Nanobody substitutions at a strand-and-loop surface of SsgA

The surface covered by the nanobody on the sporulation and cell division protein SsgA was made up of several β-strands and their neighbouring loops. It was largely nonpolar, with many alanines and prolines in the loops and a few charged side chains. All structures and effects on binding described here were computed, and none was measured in an experiment.

The target sequence was: MSTVIEQPVEARLVAAAPRMPSIPATLHYDRSDPFAVRMTFPAPATLEGVEVCWTFSRELLMDGQEEAVGDGDVRVRPYGYDRTVLEFHAPEGTAIVHVRSAEIRGFLAATNALVPVGLEHLQLDLDHDLAELMRDAA

The starting nanobody was: QLQLVESGGGLVQAGGSLRLSCTASGSAQAMGWFRQGPGKEREFVASIHIVLGLPYYADSVKGRFTISRDNAKNTLYLQMNSLKSEDTAVYYCAAVSYDIESDEYDHWGKGTRVTVSS

This is the structural model for those sequences.
């Protein structure tokens, strides 16, 4: 069983230039950080930058499938029957993206299979216990 | 109210360069440049998504123009190289408001004139 889940998604930028309907993005989950998810966007080809990355609560993403949630840097809400809106707020501006809800729900189901919702702290306790056992065995 | 102020226009010979600037008074999702030549409709030139840093260019300017931004100054730049007479136009800075779900640019500057002479 992998410790990491990565789900490619199609992100439609709401405030795009007239010619940019969608870009590839990726949702990430790592069992070593069981309360968090990450969403990454590719670096621009003409700027030698790193991927843009946003880290936020798995619970926020999950609750955002049913209702508008979040009041900080990341906000999530359903849109219509088949889209989820994510808002990313930074001092320099705001990104609003649309992703198919089915892709997000598939990702969340995979993360739940790896670390069930509500058992995240037990995953952290297990990792700590294994680290202690490995240290003592040496 | 988001305000956009352009500068840097002027007269330049074909093959020359100019740098346009646009200072914004607040946040936006995207900023860009449009231009309107004599007797022509306004056309898209270049844009940048503010948070993601993704630039986009009209085919007619790719390789010649470069869009960039200084986040500290909240200023958008357009470096225009290898200018041609057909680049003669009034250049407008434009922005998409931070809180709308539309791909329409809803804030516009007054424009800065660029004239390319042969």

Residues were numbered sequentially along each chain, not by an antibody scheme. Each trial modified the best design so far, termed the reference, and was compared with it. Substitutions always refer to the binder.

The first trial, G53V, replaced a glycine that only grazed target P44 and L47. The predicted consequence was weakened binding, and the starting design remained the reference. The variant could not be placed reliably on the target, so its contacts were unknown. Valine branches close to the backbone and may have restricted a loop conformation open to glycine.

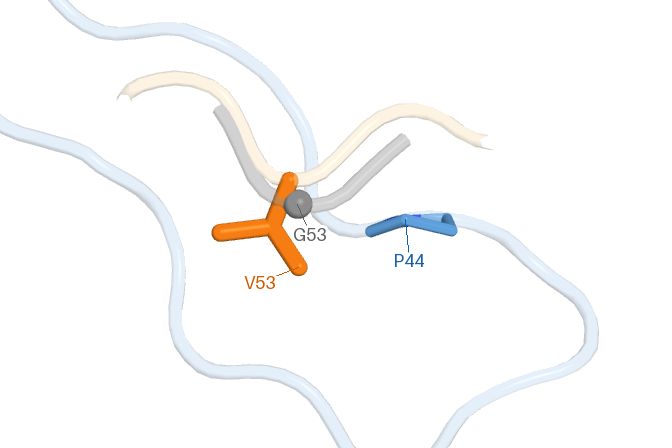
G53V beside target P44, with the old side chain in gray, the new one in orange and the target's residues in blue. These views use one predicted model apiece and draw its polar contacts as dashes; the discussion ignores those that don't recur across predictions.

V51F enlarged a side chain that lay against target W54, G93, T94 and A95. With V51F, the modelled complex seemed more loosely bound, and valine was retained. No dependable pose emerged, but a phenyl ring may have been too large for the space that valine occupied.

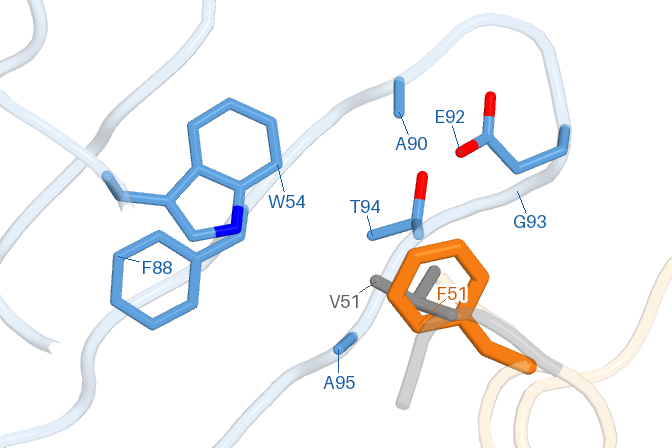
V51F among target W54, G93, T94 and A95.

A28S added a hydroxyl to a residue in marginal contact with target E92, G93 and T94. The predicted effect on complex formation was a gain, and the variant became the reference. Serine touched the same residues just as lightly, so local contacts did not explain the result. Elsewhere, binder I48 met target L47 and binder G53 formed a backbone hydrogen bond with it, suggesting a favourable shift in how the nanobody sat.

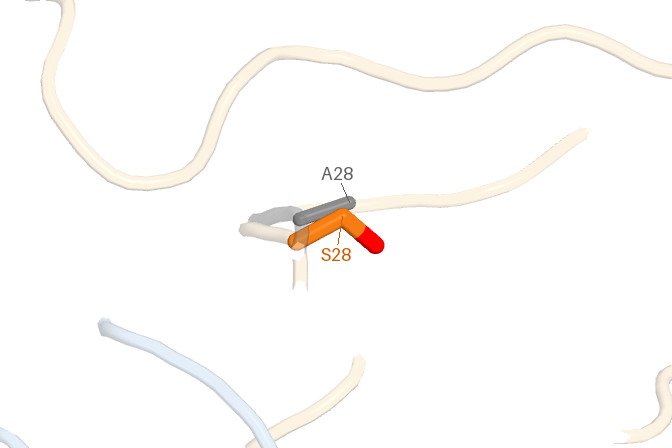
A28S, with no target residue near enough to be drawn.

V51S placed a smaller, polar residue where valine met target W54 and the G93–A95 segment. Its predicted consequence was greatly weakened binding, and it was discarded. The pose was again uncertain. Taken with V51F, the result suggested that this site favoured a nonpolar side chain of moderate size.

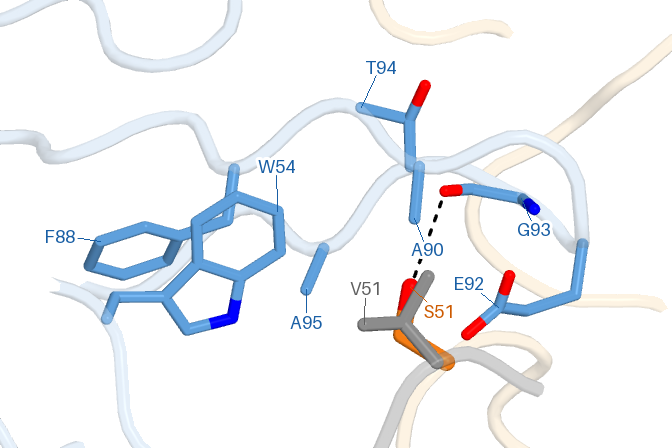
V51S among target W54, F88, A90 and A95.

Y98D exchanged a tyrosine that scarcely reached target T94 for a short, acidic residue. With Y98D, the modelled complex seemed more tightly bound, and the substitution joined A28S in the reference. Aspartate rested against target G93 and T94 and hydrogen-bonded to both the backbone and side chain of T94, while binder S28 gained a backbone hydrogen bond to target E92. The compact carboxylate probably reached polar groups that the long ring had missed.

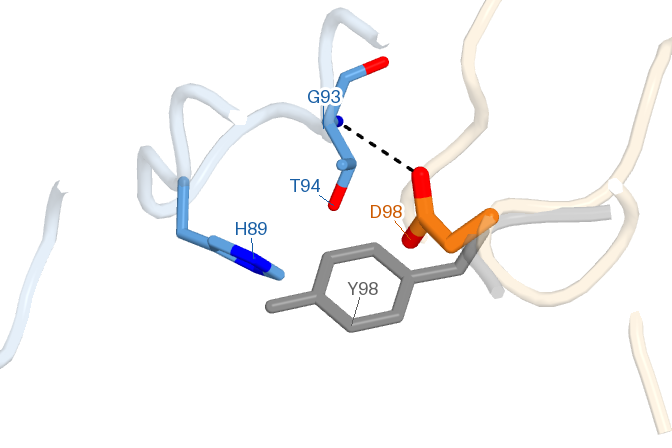
Y98D with target H89, G93 and T94.

S27T added a methyl group to a serine lying against target E92. For complex formation, the computed result was a loss, so serine stayed. Threonine touched target G93 as well as E92, but the bond from binder S28 to E92 disappeared, as did the contact of binder D98 with G93. The extra bulk may have displaced its neighbours.

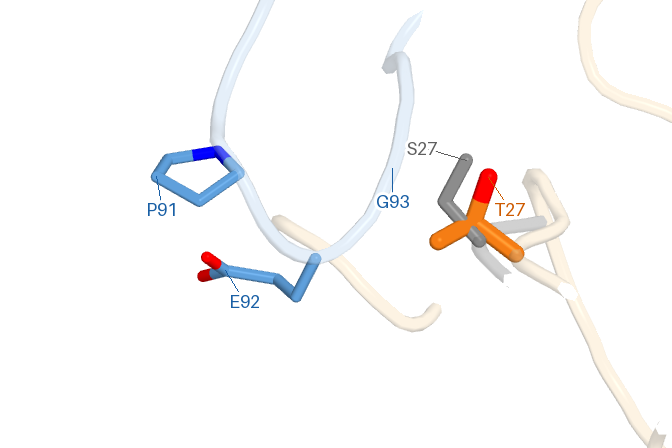
S27T beside target P91, E92 and G93.

G53R replaced the glycine whose backbone now hydrogen-bonded to target L47. Binding was predicted to be roughly preserved, and the reference was unchanged. Arginine kept that bond and lay against target E48, forming a salt bridge. The cost of desolvating and ordering the long side chain may have cancelled the benefit. Position 53 thus appeared not to require glycine, which pointed to branching as the difficulty with valine.

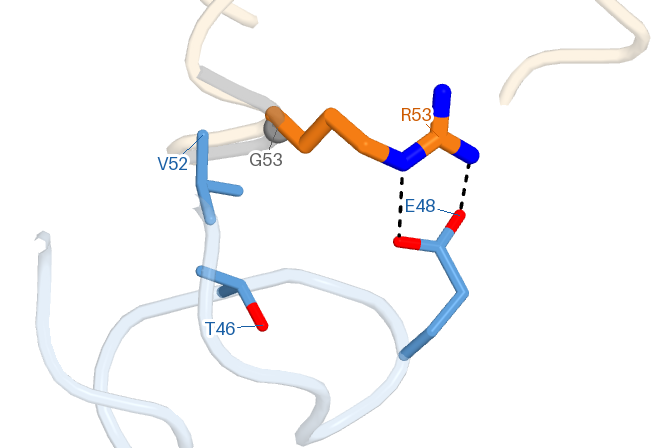
G53R with target T46, E48 and V52.

D103L put a hydrophobic residue in place of an aspartate that brushed target V14, A16 and P18. With D103L, the modelled complex seemed far more loosely bound, and the variant was set aside. Leucine packed against target V14, but binder S28 lost its bond to target E92, and binder Q29 and D98 lost their packing on target T94. Accommodating leucine at one loop apparently disturbed the fit elsewhere.

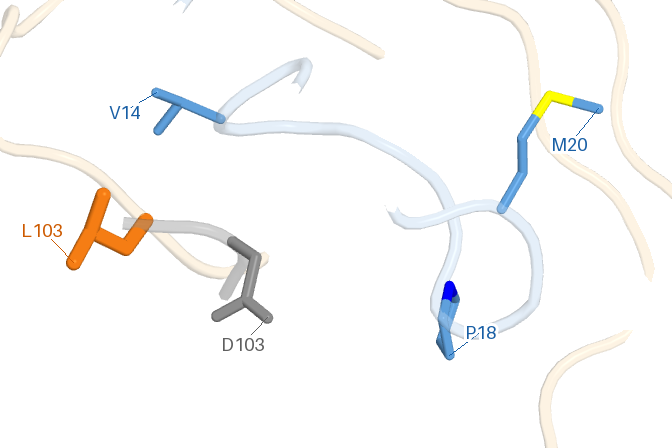
D103L near target V14, P18 and M20.

L54Y/D98H altered both a leucine touching target I23, A45 and T46 and the aspartate bonded to target T94. The pair brought a predicted gain in complex formation and was carried forward. Tyrosine spread across target L13, I23, P42 and P44 and hydrogen-bonded to the P42 backbone, whereas histidine only skimmed target T94 and I96. These contacts made tyrosine the more plausible contributor, but neither substitution was tested alone.

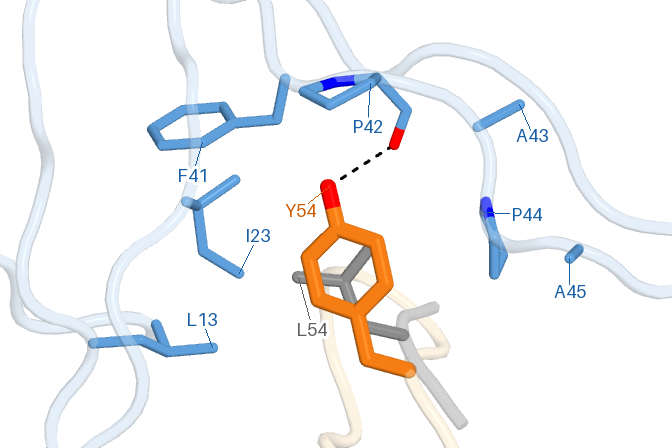
L54Y among target L13, I23, P42 and P44.

Y54D/Y56F replaced that tyrosine together with another that rested on target A17. The predicted consequence was much weaker binding, and both tyrosines were kept. Aspartate made only glancing contact with target L13, M20 and I23, while phenylalanine still met target A17 and also reached R19. Exchanging a ring for a charge on a nonpolar patch was the likelier cause, although the two effects were not separated.

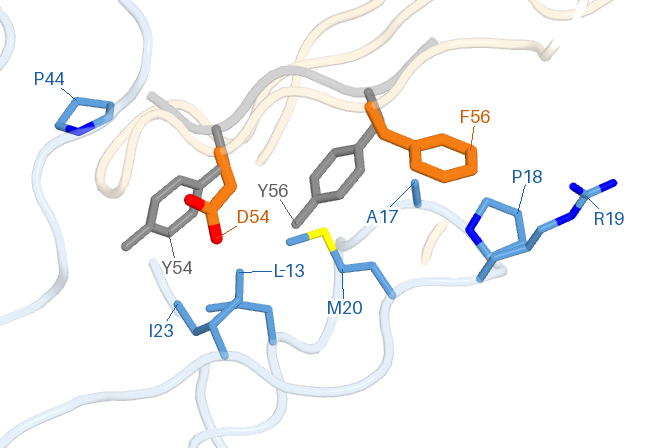
Y54D/Y56F with target L13, A17, R19, M20 and I23.

D103G removed the side chain of an aspartate that by then hydrogen-bonded to the backbone of target A15. With D103G, the modelled complex seemed more tightly bound, and this variant became the reference. Glycine itself hardly touched target V14 and A15, but binder A30 and S47 closed onto target A16, and binder Y105 bonded to its backbone. Given the result with leucine, removing bulk probably let this target loop settle closer.

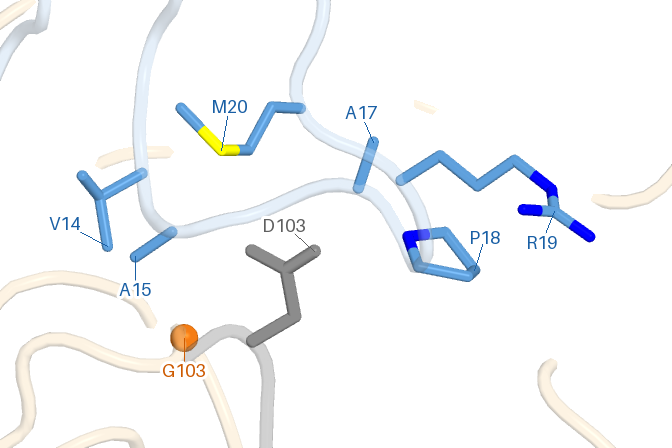
D103G near target V14, A15, A17 and P18.

H49I/V51K changed a histidine seated against target L13, A16 and A95 and the valine on target G93 and T94. The computed effect on complex formation was a large loss, and neither substitution was adopted. No reliable pose was obtained. A charged lysine would be expected to suit the valine site poorly, but losing histidine may also have mattered.

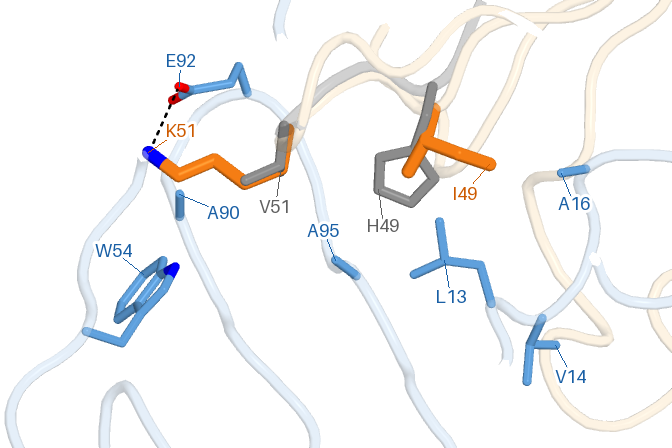
H49I/V51K with target L13, A16, W54 and A95.

H49Y alone put a larger ring in place of the histidine between target L13, A16 and A95. Its predicted consequence was severely weakened binding, and the reference stood. Tyrosine touched target L13, A15 and M20 and bonded to the A15 backbone, but binder A30 and S47 lost their hold on target A16. The ring seemed to have made its own contacts by pushing that loop aside.

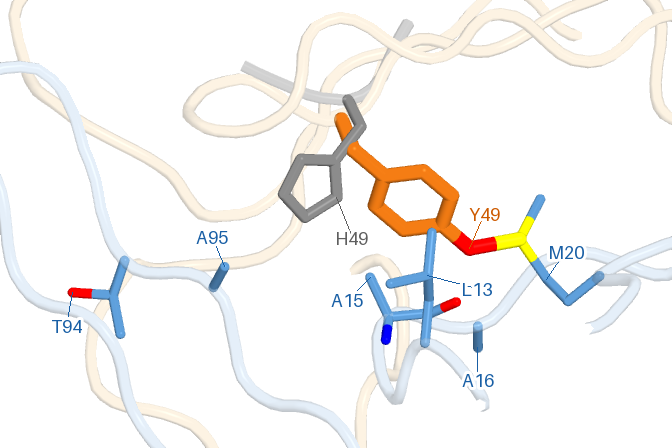
H49Y among target L13, A15, A16 and M20.

Y54K replaced the tyrosine that covered target I23, P42 and P44 and bonded to the P42 backbone. With Y54K, the modelled complex seemed much more loosely bound, and tyrosine remained. Lysine kept only the contact with I23. Its flexible, charged chain was probably a poor substitute for a flat ring against the prolines.

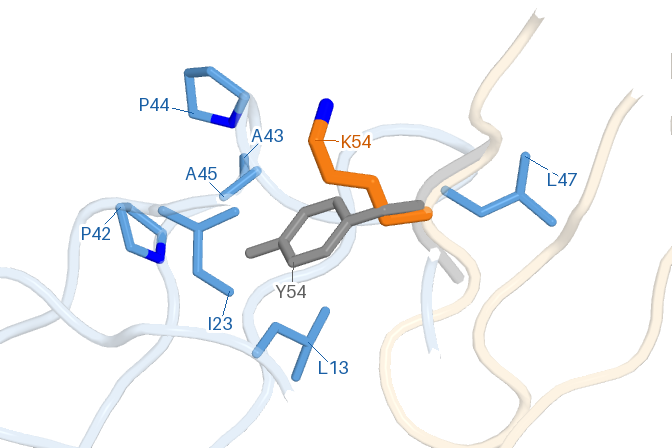
Y54K with target I23, P42 and P44.

H49V/H98F exchanged two histidines, the first packed against target L13, A16 and A95 and the second at the fringe of target T94 and I96. The pair gave a large predicted loss in complex formation and was dropped. Valine reached only target L13, phenylalanine made no persistent contact, and binder A30 parted from target A16. This fitted a need for histidine at position 49, although H98F could have contributed.

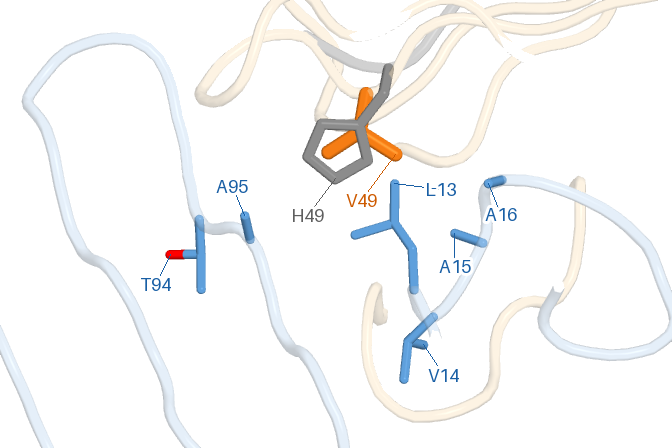
H49V with target L13, A16 and A95.

Y105D replaced the tyrosine that hydrogen-bonded to the backbone of target A16. The predicted consequence was far weaker binding, and the substitution was not kept. Aspartate found no lasting partner, binder A30 lost contact with target A16, and binder S28 and Q29 lost their interactions with target T94. Tyrosine had probably helped to steady the wider interface.

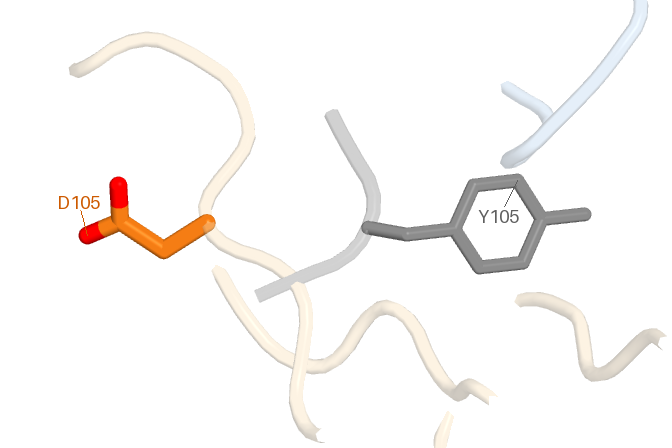
Y105D, with the old binder laid onto the new pose and no target residue close enough to be drawn.

The best design of the series was A28S/L54Y/Y98H/D103G, which was predicted to bind far better than the starting nanobody and had a confidently modelled interface.

Its sequence was: QLQLVESGGGLVQAGGSLRLSCTASGSSQAMGWFRQGPGKEREFVASIHIVLGYPYYADSVKGRFTISRDNAKNTLYLQMNSLKSEDTAVYYCAAVSHDIESGEYDHWGKGTRVTVSS

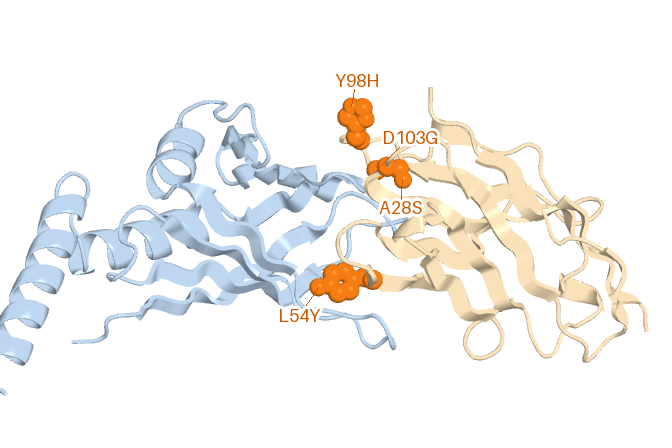
The whole final complex, with the target in pale blue, the binder in pale orange and the side chains that differ from the start as orange spheres.

Overall, the predictions favoured a binder whose residues 49 to 54 closely matched the nonpolar surface of SsgA. They preferred histidine at 49 against target L13, A16 and A95, a compact valine at 51 against target G93 and T94, and tyrosine at 54 across target I23, P42 and P44. Binder L52 also packed into this surface, and binder E101 formed a salt bridge with target R77, but neither was varied. The target loop around A16 was best held with tyrosine at binder position 105 to bond to its backbone and glycine at 103, apparently to leave room. Near target E92 to T94, serines were favoured at binder positions 27 and 28, and a polar residue suited 98, although only aspartate was shown to help on its own.

The predictions disfavoured charge at 54, a larger or polar residue at 51, β-branching at 27 or 53, leucine at 103, aspartate at 105 and every variant that replaced histidine 49. A new contact from one side chain was generally a poor trade when it loosened the neighbouring contacts on target A16 or T94.